Side-chain swaps in a nanobody against a Ycf34 family protein

The starting design was a 112-residue nanobody, modelled with its binding loops and part of its framework lying across a helix and neighbouring strands of a Ycf34 family protein.

Target: MCICVNCAYVDRCQTYHTVETVHQQPHLSEEPDFEPVHPLINVNLYDHGQGMEWDVVGCESFTEETGRWARLRPGELIPT

Starting design: EVQLVESGGGLVQAGGSLRLSCVASGIILGDGLHAWYRQPPGNERDWVATIVLHIAVDADSVKGRFTVSRDNAKNTLYLQMNSLEPEDTATYYCWDQDNNIWGQGTLVTVSS

This is the structural model for those sequences.
Amino acid sequence: MCICVNCAYVDRCQTYHTVETVHQQPHLSEEPDFEPVHPLINVNLYDHGQGMEWDVVGCESFTEETGRWARLRPGELIPT
Amino acid sequence: EVQLVESGGGLVQAGGSLRLSCVASGIILGDGLHAWYRQPPGNERDWVATIVLHIAVDADSVKGRFTVSRDNAKNTLYLQMNSLEPEDTATYYCWDQDNNIWGQGTLVTVSS
Repeated sequence: MCICVNCAYVDRCQTYHTVETVHQQPHLSEEPDFEPVHPLINVNLYDHGQGMEWDVVGCESFTEETGRWARLRPGELIPT
Repeated sequence: EVQLVESGGGLVQAGGSLRLSCVASGIILGDGLHAWYRQPPGNERDWVATIVLHIAVDADSVKGRFTVSRDNAKNTLYLQMNSLEPEDTATYYCWDQDNNIWGQGTLVTVSS
């Protein structure tokens, strides 16, 4: 699970916006304006390499706001 | 029509370098997800590297030796391959995620 769902920057973060593209998920914002410092991305492949899961497992810009994604999208399932 | 065309493959000695190109027509690559794969002779197609927006990730087998990039002015995806090894011998393909389109491939042969 990506740490970004509990980050204060999740809806402004250029890295999380990229993760949404990789996972073919809707974007929280179409114009993210925050470039994080040193996001650490773990890449897992599935579907014979044509499917990718990007998991941000660390980030020097991480600013904890537990539940921020869920507050922005009430009633929706948190992306895995 | 939507088409990806790879070029730049050839025969190269171990330790050498090549730059592959993948020119897109009928679509604009933009900031979308584009990737390089390779198929070694007699083996399955393996992931090599992916670029999306300006973030690039690569497979462990090529880490530090290959660099994926995109030139949106030329609508072209690149793969810079350095420190080539015989194990890098394969047909290299580019892939566009949004349309699920593959190129025809370009053969790279690395001799020892």

Residues are numbered sequentially along each chain, without an antibody numbering scheme. In the binder's CDR2 loop, Val52 and Ile55 bridged threonines of the target helix and Trp54 on a target strand. Binder Trp47 and Thr50 rested against target Met52, while binder Tyr37, Trp95, Asn100 and Trp102 gathered around the target loop at Gly49 and Gln50. All structures and outcomes here were computed, and none was confirmed by experiment. Each variant was made from the working design, the best one up to that point.

The L53I variant was predicted to come out ahead of the starting design. In CDR2, leucine had only grazed target Gln14 and Thr18, whereas isoleucine, which branches closer to the backbone, settled against Thr18. Binder Leu33 lost its packing with target Val22, but the swap was kept.

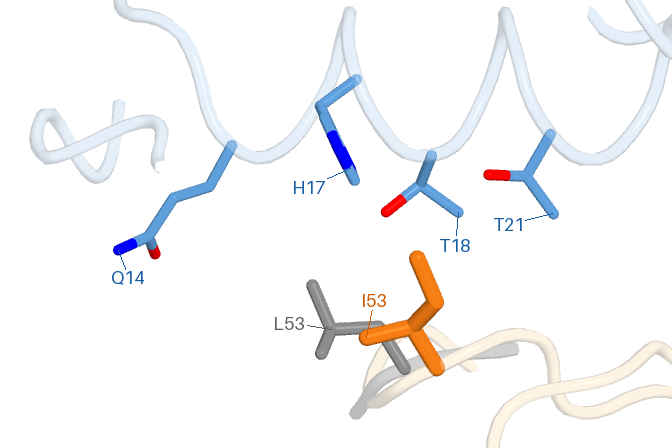
L53I beside target Gln14, His17, Thr18 and Thr21, with the old side chain gray, the new one orange and target residues blue. Here and below, any dashes link polar atoms that lie close in one sampled model; the text follows the consensus of the predictions, so the two can differ.

With T50S, predicted binding suffered. This CDR2 threonine had leaned on target Met52, and serine lacks its methyl group. Lost nonpolar contact was a possible cause, but the variant could not be placed reliably on the target. Threonine stayed.

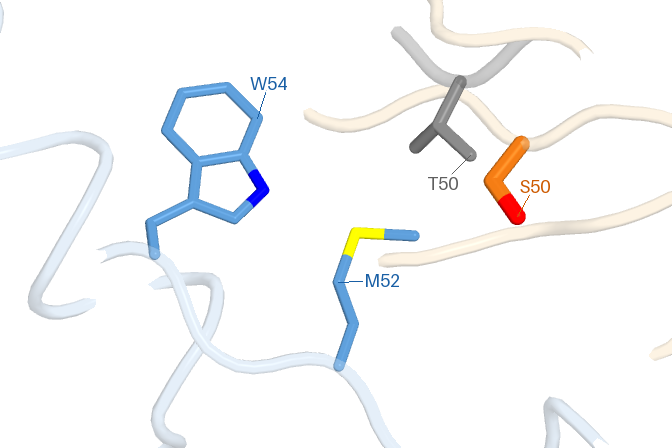
T50S near target Met52 and Trp54.

The computed reading of H54S was a probable loss in affinity. The CDR2 histidine had just brushed target Gln14, and serine made no consistent contact. Binder Leu33 regained target Val22, so the contacts explained the loss poorly. Histidine was retained.

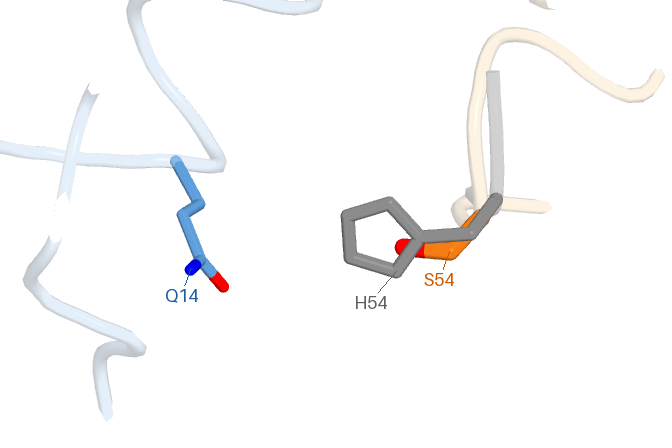
H54S beside target Gln14.

N100D left the modelled binder no more or less sticky toward the target. Asparagine and aspartate are similar in shape, and each hydrogen-bonded from CDR3 to target Gln50. The added charge brought no evident benefit, and the swap was dropped.

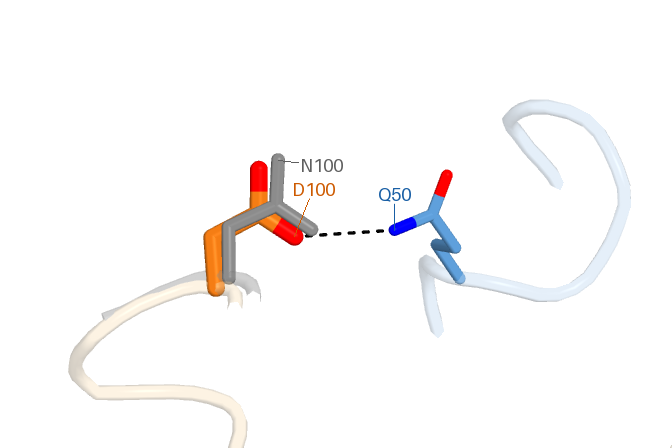
N100D beside target Gln50.

The interface after T50Y was predicted to be far less stable. A large aromatic ring may not have fitted where threonine had met target Met52, although no dependable arrangement of the complex emerged to show this. The working design still carried L53I alone.

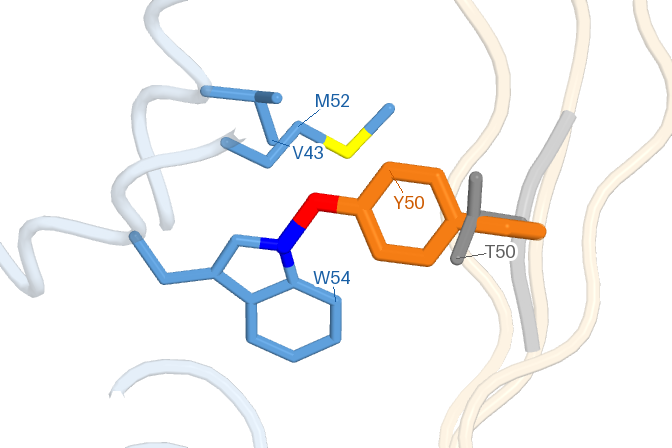
T50Y with target Val43, Met52 and Trp54.

If tested, I53E was expected to finish ahead of the working design. Where isoleucine had simply rested on target Thr18, glutamate lay against His17 and Thr18 and hydrogen-bonded to both and to Thr21. A carboxylate on a flexible arm seemed well matched to the hydroxyl and imidazole groups of this helix face. Binder Leu33 also regained target Val22, and binder Ile55 reached target Ile41. Glu53 was carried forward.

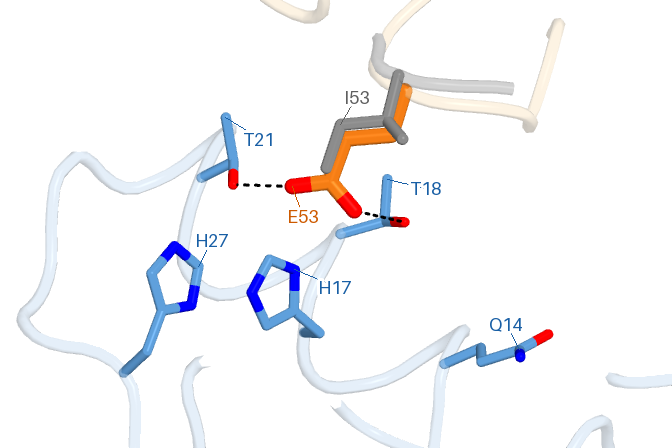
I53E among target Gln14, His17, Thr18, Thr21 and His27.

In the case of T50W, modelled binding weakened. Tryptophan kept threonine's contact with target Met52 and added target Trp54, but its neighbours were disturbed. Binder Trp47 lost target Met52, binder Ile55 lost target Thr15, and binder Leu33 traded target Val22 for Met52. The bulk apparently cost more than it supplied, and threonine remained.

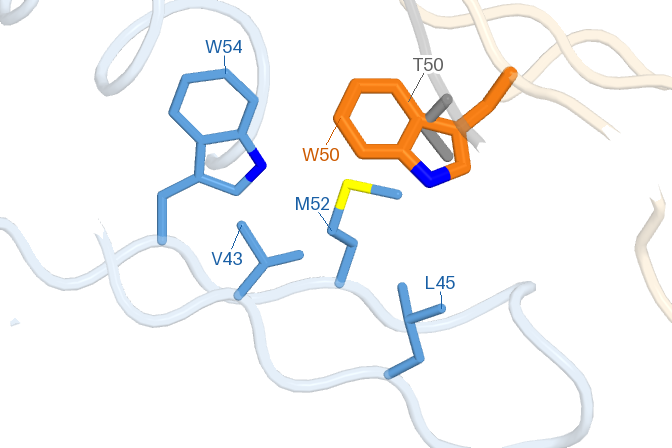
T50W with target Val43, Leu45, Met52 and Trp54.

The prediction for Q97R was a likely gain in affinity. The CDR3 glutamine had lain against target Gln24. Arginine preserved that contact, added Val22, and hydrogen-bonded to the target backbone at Thr21 and Val22. Its long side chain ends in hydrogen-bond donors, which probably suited carbonyls exposed near the end of the helix. Although binder Leu33 slipped off target Val22, Arg97 joined Glu53 in the working design.

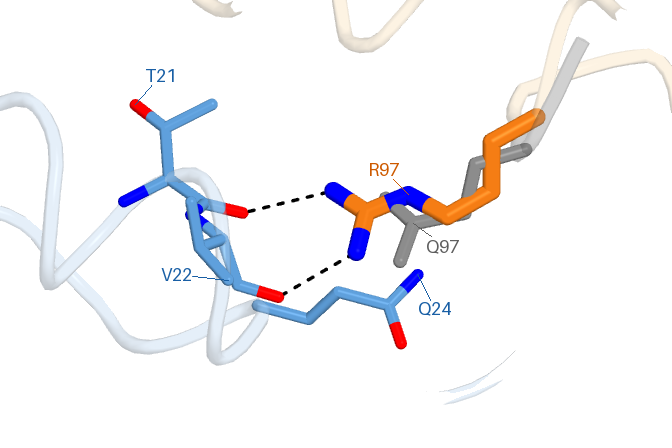
Q97R beside target Thr21, Val22 and Gln24.

L33T rendered the binder less sticky in the model. The CDR1 leucine had by now only skimmed target Val22, and threonine touched target Thr21 just as lightly. Such faint contacts explained little, though a larger nonpolar surface may have been useful here. Leucine was kept.

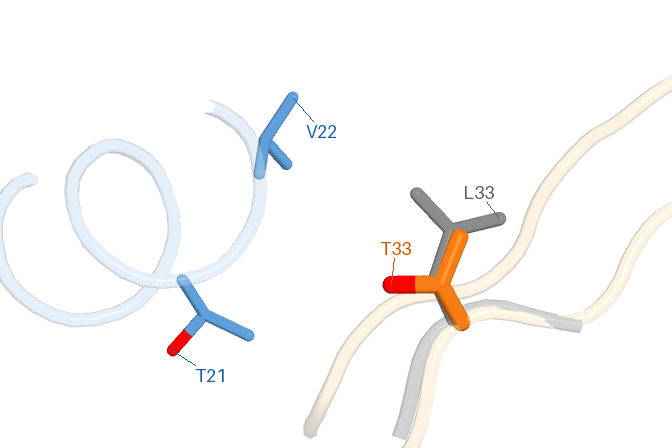
L33T near target Thr21 and Val22.

After V52M, the computed interface was less stable. Methionine touched the same target residues as valine: Thr18, Thr21, Val22 and Trp54. Binder Leu33 and Trp47 even gained contacts, but binder Glu53 lost its hold on target His17 and its hydrogen bond to Thr21. The longer side chain may have displaced its polar neighbour, and the swap was discarded.

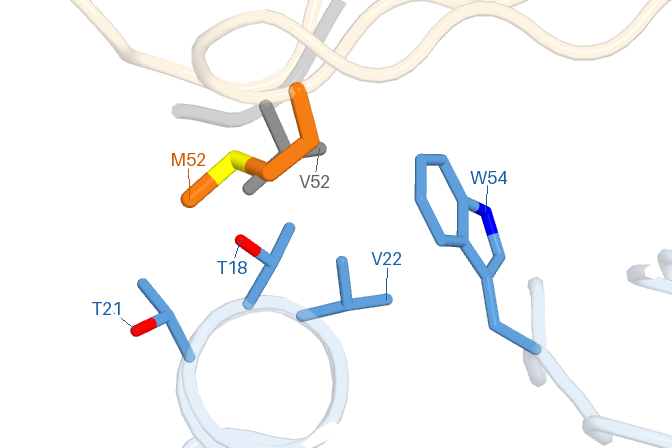
V52M with target Thr18, Thr21, Val22 and Trp54.

N100D, tried again alongside Glu53 and Arg97, was predicted to come out level with the working design. Asparagine was now only in marginal contact with target Gln50, and aspartate restored a hydrogen bond. That bond may merely have repaid the cost of taking a charge out of water. Asn100 stayed.

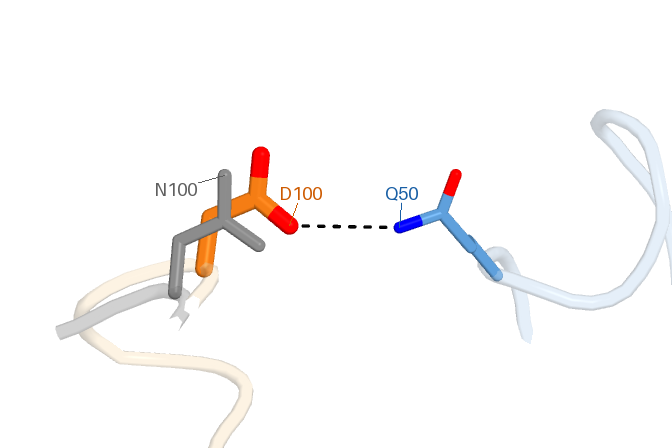
N100D with target Gln50.

As for R97N, predicted binding declined. The short asparagine gave up arginine's hydrogen bonds to the backbone of target Thr21 and Val22, and only grazed target Gln24 and Gln50. New packing by binder Leu33 and Trp47 did not compensate, suggesting that reach mattered here. Arg97 was retained.

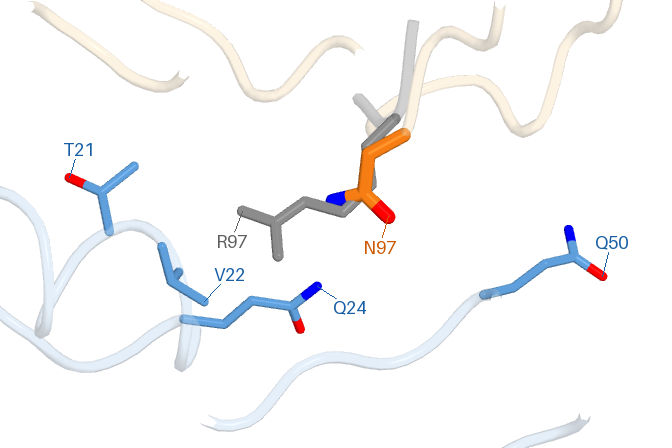
R97N near target Thr21, Val22, Gln24 and Gln50.

The model's verdict on E53R was a probable drop in affinity. Glutamate's hydrogen bonds to the target helix gave way to glancing contacts with His17 and Thr18, plausibly because arginine's side chain cannot stand in as an acceptor. Packing elsewhere showed both gains and losses. Glu53 remained.

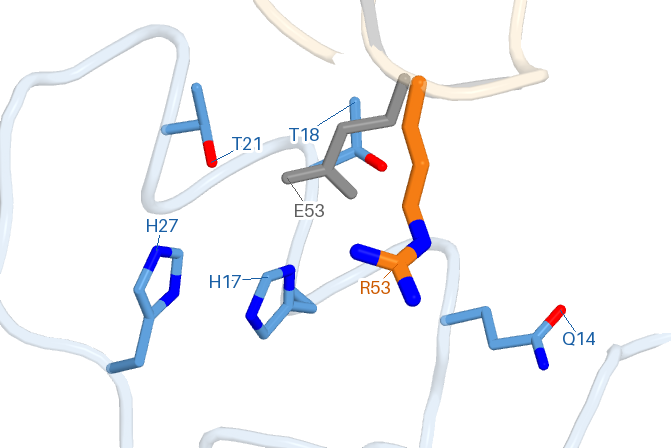
E53R among target Gln14, His17, Thr18, Thr21 and His27.

L33Y was computed to leave the binder about as sticky as before. Tyrosine lay against target Val22 and Met52, where leucine had scarcely reached Val22. The position seemed to tolerate a large ring without rewarding the extra contact, and the swap was not adopted.

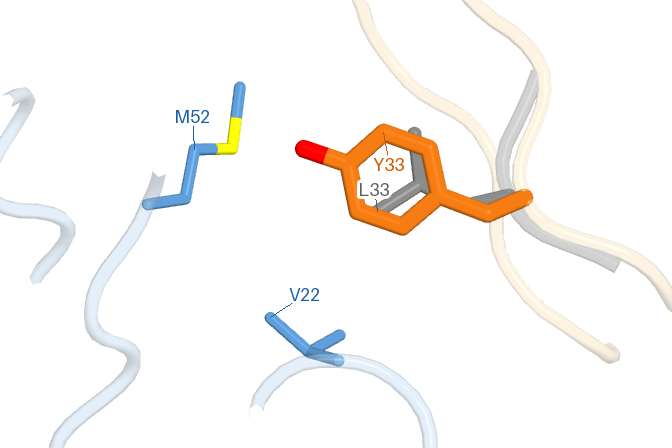
L33Y beside target Val22 and Met52.

The interface after E53D was expected to be less stable. Aspartate carried the same charge and still touched and hydrogen-bonded to target Thr18, but glutamate's bonds to His17, Thr21 and the Thr18 backbone were gone. Being one methylene shorter, it probably could not span these partners. Glutamate stayed.

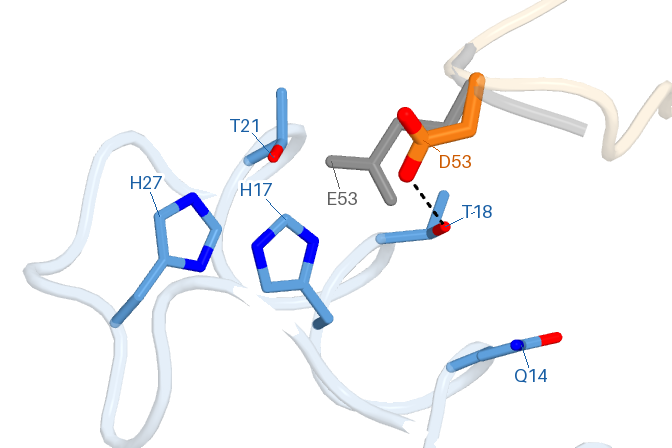
E53D among target Gln14, His17, Thr18, Thr21 and His27.

E53F was predicted to fall behind the working design. Phenylalanine rested against target Gln14 in place of glutamate's bonds to His17, Thr18 and Thr21, and binder Ile55 lost target Ile41. Nonpolar bulk appeared to be a poor substitute for that polar network, and the swap was set aside.

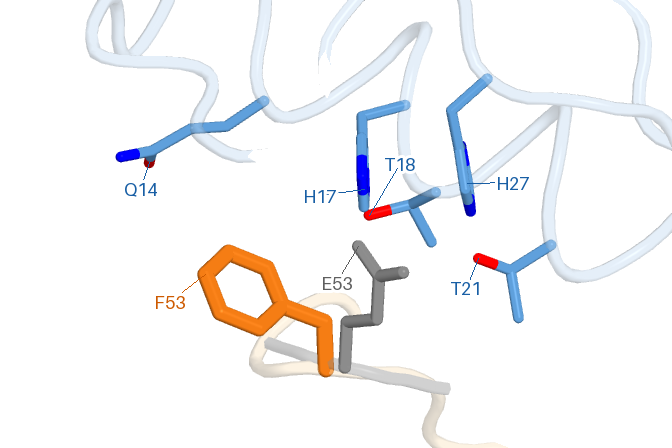
E53F among target Gln14, His17, Thr18, Thr21 and His27.

The best design overall was L53E+Q97R, with position 53 having passed through isoleucine. It was predicted to bind far better than the starting design, and its interface was modelled with moderate confidence.

Final design: EVQLVESGGGLVQAGGSLRLSCVASGIILGDGLHAWYRQPPGNERDWVATIVEHIAVDADSVKGRFTVSRDNAKNTLYLQMNSLEPEDTATYYCWDRDNNIWGQGTLVTVSS

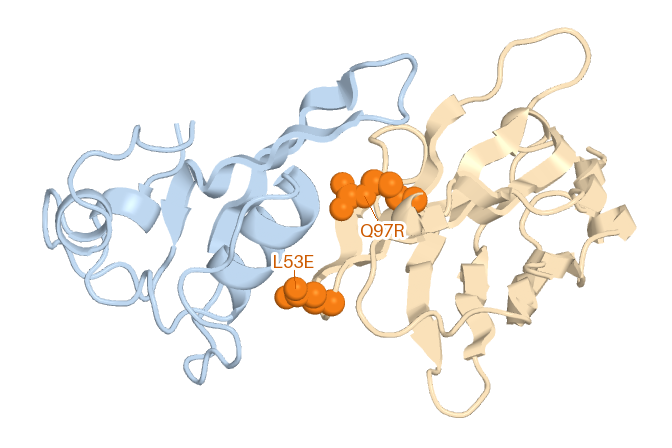
The whole final complex, with the target pale blue, the binder pale orange and the side chains that differ from the start as orange spheres.

The predictions favored a binder with a largely nonpolar core and long polar side chains reaching to the target helix. Binder Trp47, Thr50, Val52, Ile55 and Val57 covered the target's hydrophobic strands, while Tyr37, Trp95 and Trp102 met the target loop at Gly49 and Gln50. Of these, only Thr50 and Val52 were varied, so the case for the rest lay in their contacts alone. The gains came from glutamate at binder position 53, spanning target His17, Thr18 and Thr21, and arginine at 97, donating hydrogen bonds to the helix backbone.

Elsewhere in the binder, the predictions preferred threonine at 50, compact valine at 52 and histidine over serine at 54, and accepted leucine or tyrosine at 33 and asparagine or aspartate at 100. They argued against serine or aromatic bulk at 50, methionine at 52, threonine at 33, a short side chain at 97, and a shorter, positive or nonpolar replacement for Glu53.